User: What is the target in this nanobody design?

Advisor: It is large ribosomal subunit protein bL21 from Rubrobacter xylanophilus, or possibly one domain of it.

User: Here are the sequences, each numbered sequentially rather than by an antibody scheme.

Target: MYAVVKSGGKQYRVRQGDELLVERLAGEVGDRVELPVSLRAEEGVLDLEPRTARAEILEHLRGEKLKVYKYKPKKGYRRKKGHRQALTRIRVVEV

Starting nanobody: DVQLQASGGGSVQAGGSLRLSCVASQNIFDKYEPGWYRQVPGSQRERVALIKGEIIIYAGSVEGRFTISRDNAKNSIYLQMNNLKPEDSAVYYCRALGSDEYWGQGTQVTVSS

Predicted complex (target, then binder):
Amino acid sequence: MYAVVKSGGKQYRVRQGDELLVERLAGEVGDRVELPVSLRAEEGVLDLEPRTARAEILEHLRGEKLKVYKYKPKKGYRRKKGHRQALTRIRVVEV
Amino acid sequence: DVQLQASGGGSVQAGGSLRLSCVASQNIFDKYEPGWYRQVPGSQRERVALIKGEIIIYAGSVEGRFTISRDNAKNSIYLQMNNLKPEDSAVYYCRALGSDEYWGQGTQVTVSS
């Protein structure tokens, strides 16, 4: 059985017990989150009722720092790059 | 200006249930992020539950026992509290967060052994 959950404008196919990285969520480690479910399937039977999946926040972290070539494409303007993506690791408790 | 009014607190025995209500003076819960917080004297106010977009977040200590809900037609949010424990005793506050931050006046919840 699996569900497709939405978080941060992305969708993830998950099963109970899966761990995954999503864009940073509010909350602290140990908090529970309810994520909207787009689709749930069990043994070839689709369930399209509005549902939520439950997950636990395991950690907040940052992705690997991207190396970004700093460049001034126009005079007088500067953009900062090289920021690590803020992420949250979650474990799916129930789908 | 927006006003939030929290109600539904009271005294119950452990294992009991209460439902808190928070009514806004205008439609704000479709644009502002609703939440419930609680505070015991001498401690910082702690997050209990919040709705952010389509995601709901609960403190781990209340997971499975508390449910936040929203009824935009009534300009209201709710906190259903089941299987209450003495450590849930606190003043509960509702909040709406957006371009501004609005807090309700608290409602006292007291859970006895």

Where is the site?

Advisor: It covers target strand residues K6, S7, D31 to P36 and R54, plus loop residues L25 to E28. All structures and binding changes here are computed, not measured. Each mutant is compared with the baseline, the best nanobody so far.

User: Does the CDR2 mutant I56V+I57L outperform the starting nanobody?

Advisor: No, it is predicted to underperform. Both substitutions stay hydrophobic, changing only size or branching. Neither design has a reliable pose, so contacts cannot explain the loss.

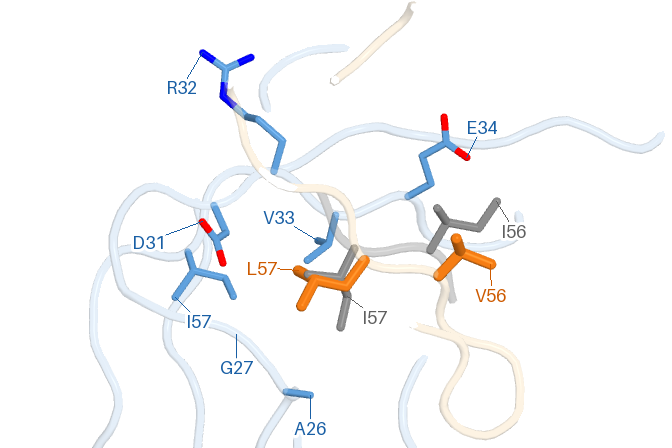
I56V+I57L with target A26, G27 and D31 to E34, showing old side chains in gray, new ones in orange and target residues in blue. Each close-up shows one of several predicted models, with close polar atoms joined by dashes; the discussion ignores those that don't recur across predictions.

User: Is E54D+Y58R, also in CDR2, likely to strengthen binding?

Advisor: No, it probably weakens it. An acid shortens and an aromatic ring gives way to a positive charge, but the placement is too uncertain to blame either.

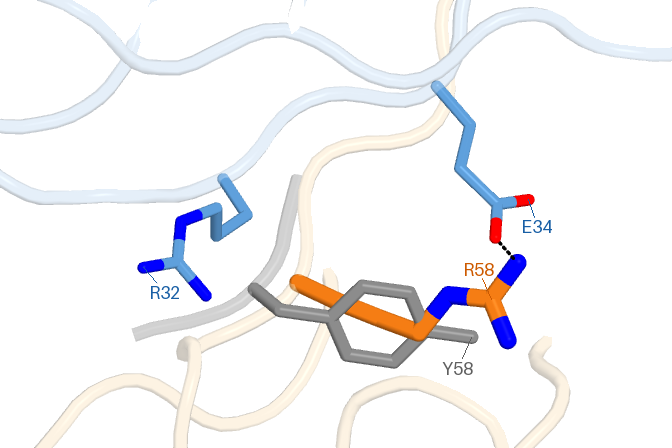
Y58R with target R32 and E34.

User: Does Y58R alone damage the interface?

Advisor: Yes, predicted binding suffers. Arginine is therefore unfavorable even without E54D, though no trustworthy contacts show why.

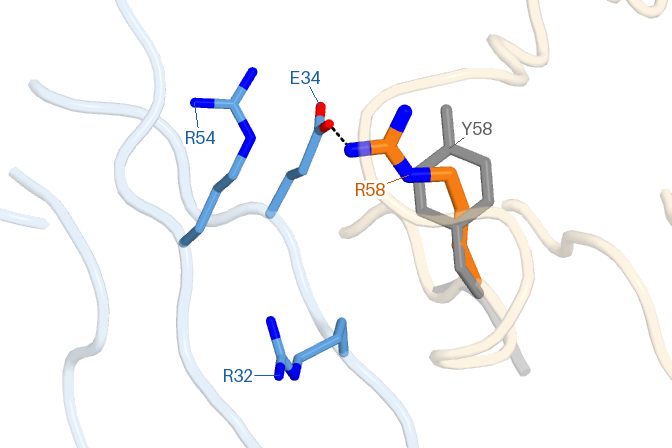
Y58R with target R32, E34 and R54.

User: Is it correct that I55W+I57Q beats the baseline?

Advisor: No, it is predicted to do worse. Tryptophan adds bulk and glutamine adds polarity to a hydrophobic stretch of CDR2. Either might hurt, but the pose remains unresolved.

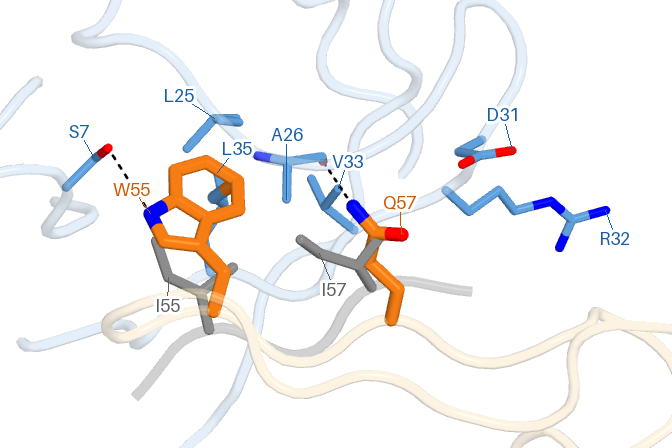
I55W+I57Q with target S7, L25, A26, D31 to V33 and L35.

User: Should E54N+Y58F tighten binding?

Advisor: No, it probably loosens it. The mutant loses a negative charge and the tyrosine hydroxyl while keeping the ring. With no dependable pose, neither loss maps to a contact.

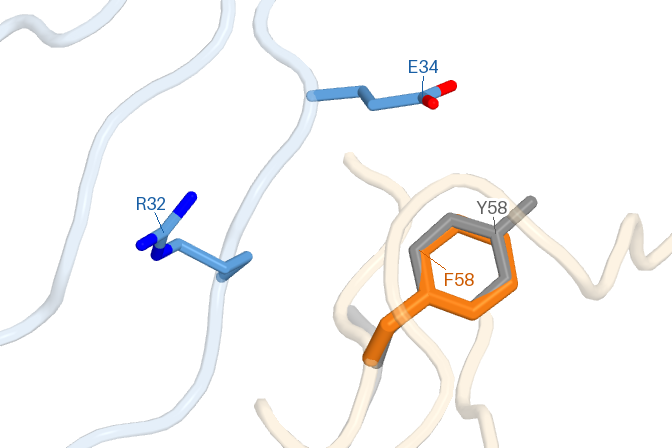
Y58F with target R32 and E34.

User: Does Y58Q harm the interface?

Advisor: Yes, binding likely suffers. Neutral glutamine falls short as arginine does, which suggests that losing tyrosine matters, although there is still no clear pose.

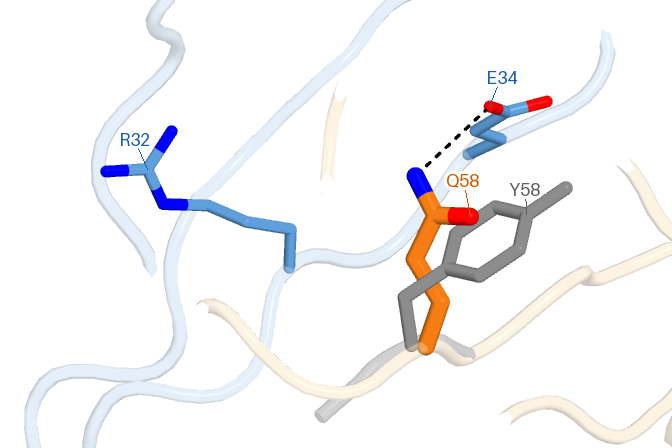
Y58Q with target R32 and E34.

User: Does I57F+Y58Q outperform the baseline?

Advisor: No, it underperforms in the prediction. An aromatic ring one position earlier does not make up for Y58Q, and no reliable contacts reveal its own effect.

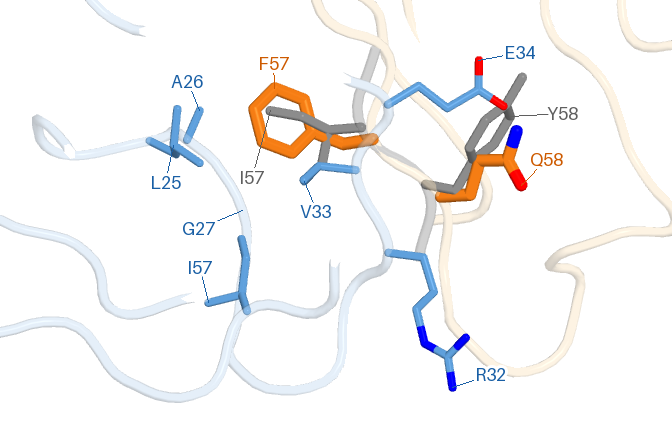
I57F+Y58Q with target L25 to G27 and R32 to E34.

User: Is E54L likely to improve binding?

Advisor: No, it probably reduces it. Leucine replaces a carboxylate with hydrocarbon, so the acid may be useful, but the uncertain pose identifies no partner.

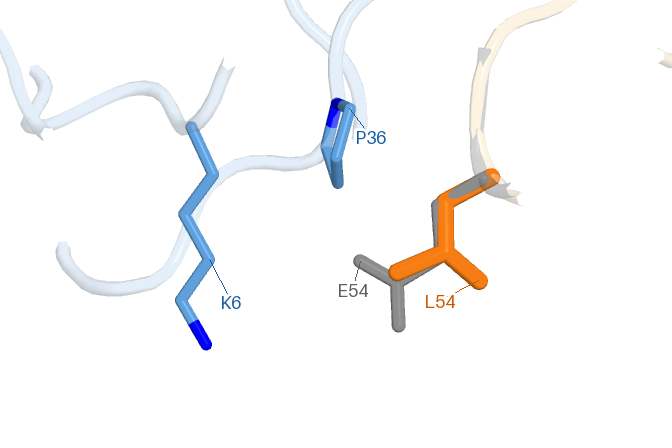
E54L with target K6 and P36.

User: Would Y58H+A59N damage the interface?

Advisor: Yes, binding is expected to suffer. Histidine is a smaller, more polar ring, and asparagine adds an amide beside it in CDR2. Their effects cannot be separated or traced to contacts.

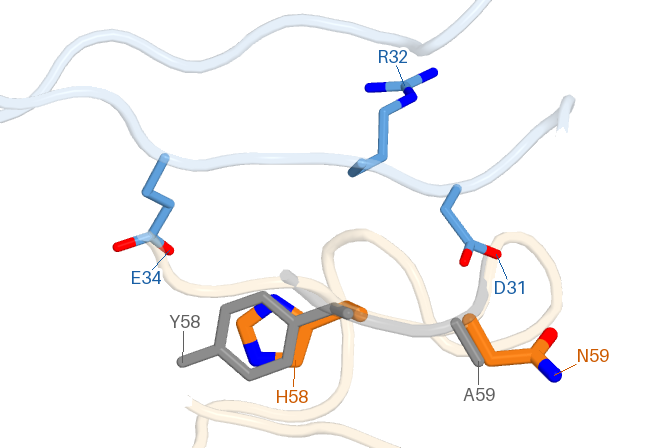
Y58H+A59N with target D31, R32 and E34.

User: Is A59I better than the baseline?

Advisor: No, predicted performance is on par. The larger hydrophobic side chain seems tolerated but yields no convincing pose, so the baseline stays.

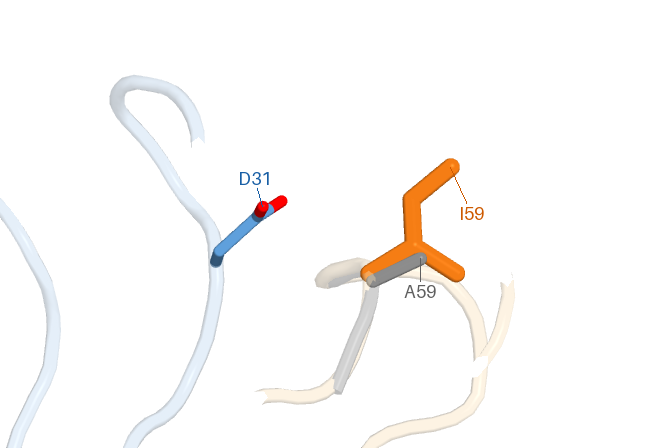
A59I with target D31.

User: Is I55S+Y58Q likely to strengthen binding?

Advisor: No, it probably weakens it. Two large side chains become smaller and more polar. Y58Q already hurts alone, and without a settled pose the serine's role is unknown.

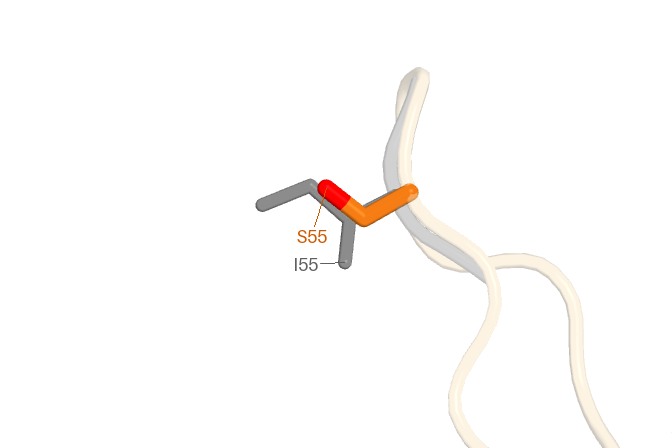
I55S, with the old binder laid onto the new pose and no target residue close enough to draw.

User: Does E54Y+Y58I hurt the interface?

Advisor: Yes, modelled binding suffers. The mutant gives up both the acid at 54 and the ring at 58, each lost in other weaker mutants, but again offers no firm contacts.

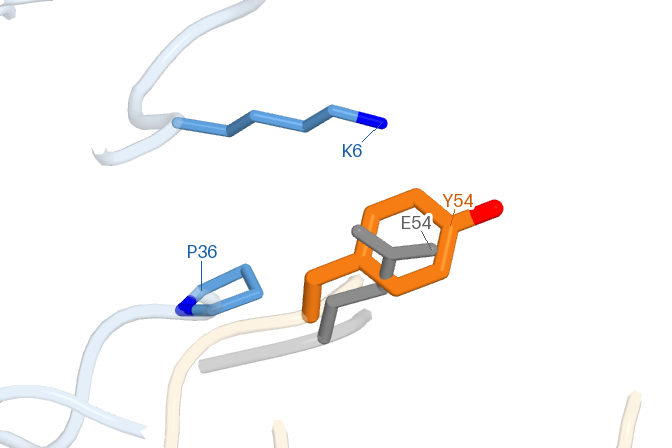
E54Y with target K6 and P36.

User: Does I56K+S99D, spanning CDR2 and CDR3, outperform the baseline?

Advisor: Yes, it is predicted to, and it becomes the new baseline. A credible pose now appears, in which nanobody K56 makes a backbone-to-backbone hydrogen bond with target E34. Lysine may suit that acidic neighbor, but the bond itself does not use the side chain. D99 has no stable target contact, and neither substitution can take sole credit.

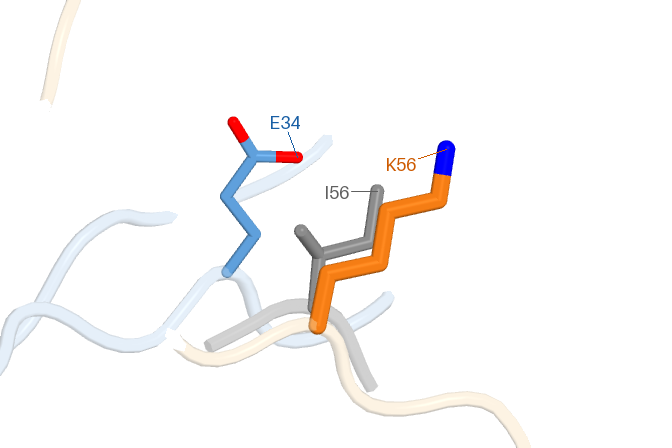
I56K with target E34.

User: Is adding K31R+P34A in CDR1 likely to strengthen binding?

Advisor: Yes, the predicted gain is large, and both carry forward. Neither position steadily touches the target before or after, and nanobody K52 even loses its hydrogen bond to the backbone of target R24, so contacts do not explain the gain. K31R keeps the charge, while P34A lifts proline's backbone constraint. The loop may settle differently, but that is only an inference.

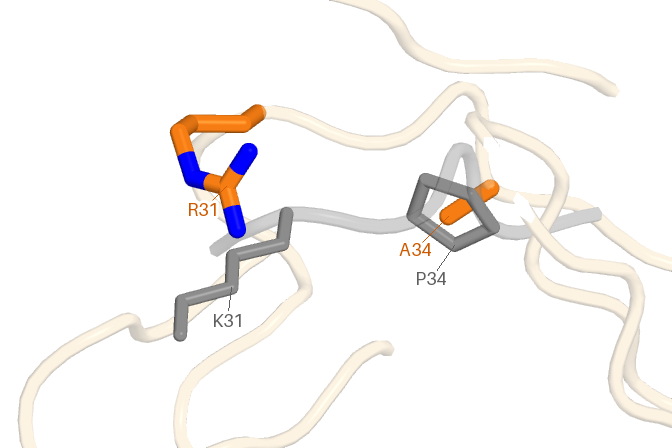
K31R+P34A, with no target residue close enough to draw.

User: Does I55V+Y58R damage this interface?

Advisor: Yes, predicted binding suffers greatly, and the baseline stays. In the baseline, nanobody I55 rests against target S7, L25 and L35, while Y58 lies against target E34 and shares a backbone hydrogen bond with target R32. The mutant has no reliable pose. Valine may underfill the hydrophobic patch, and arginine may lack the ring's fit, like glutamine earlier. Only Y58R is known to score poorly alone, on the starting nanobody.

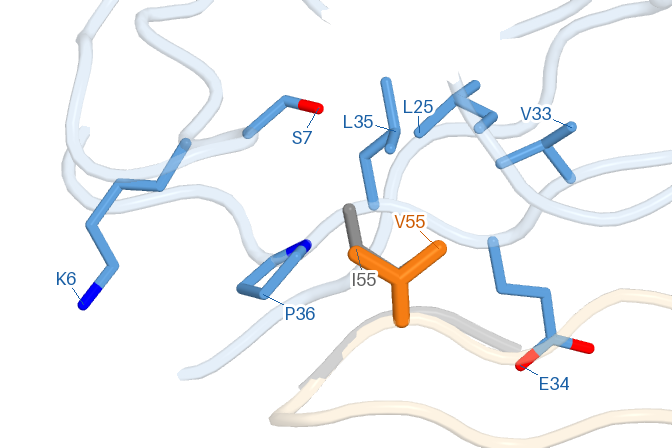
I55V with target K6, S7, L25 and V33 to P36.

User: Does A59I outperform the current baseline?

Advisor: Yes, it is predicted to, so it is kept. Alanine and isoleucine both only graze target D31, leaving the gain unexplained by contacts. Since A59I is neutral on the starting nanobody, its benefit seems to depend on the other substitutions.

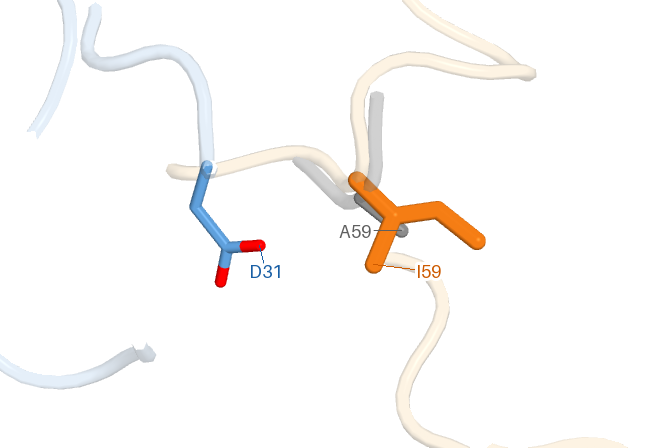
A59I with target D31.

User: Which design is best overall?

Advisor: K31R+P34A+I56K+A59I+S99D, which has a confidently modelled interface and is predicted to bind far better than the start.

Its sequence is: DVQLQASGGGSVQAGGSLRLSCVASQNIFDRYEAGWYRQVPGSQRERVALIKGEIKIYIGSVEGRFTISRDNAKNSIYLQMNNLKPEDSAVYYCRALGDDEYWGQGTQVTVSS

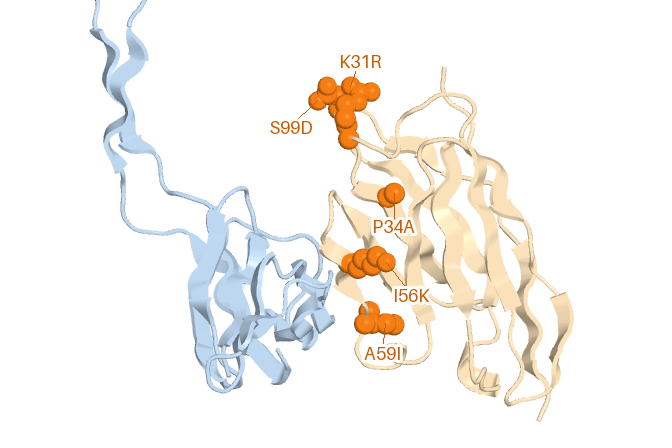
The final complex, with the target in pale blue, the nanobody in pale orange and side chains that differ from the start as orange spheres.

User: What does this target want from a binder?

Advisor: The predictions favor a CDR2 running along the target's strand, with nanobody K56 and Y58 making backbone hydrogen bonds to target E34 and R32. Aliphatic side chains suit positions 55 and 57: I55 meets target S7 and L35, and I57 meets target A26, D31 and V33. Tyrosine is preferred at 58, against target E34, and glutamate at 54, where it forms a salt bridge with target K6 and touches P36.

Complementary framework charges flank this core. Nanobody R47 pairs with target D31 and lies against G27 and E28, while nanobody E63 pairs with target R32 and R54. Nanobody E33 and L50 cover target A26. These positions are never varied, so their importance is inferred from the pose.

The predictions also favor keeping R31 with A34, K56 with D99, and I59 alongside them, although most make little direct contact. They argue against replacing Y58 or E54 and, less firmly because those substitutions always come in pairs, against changing I55 or I57.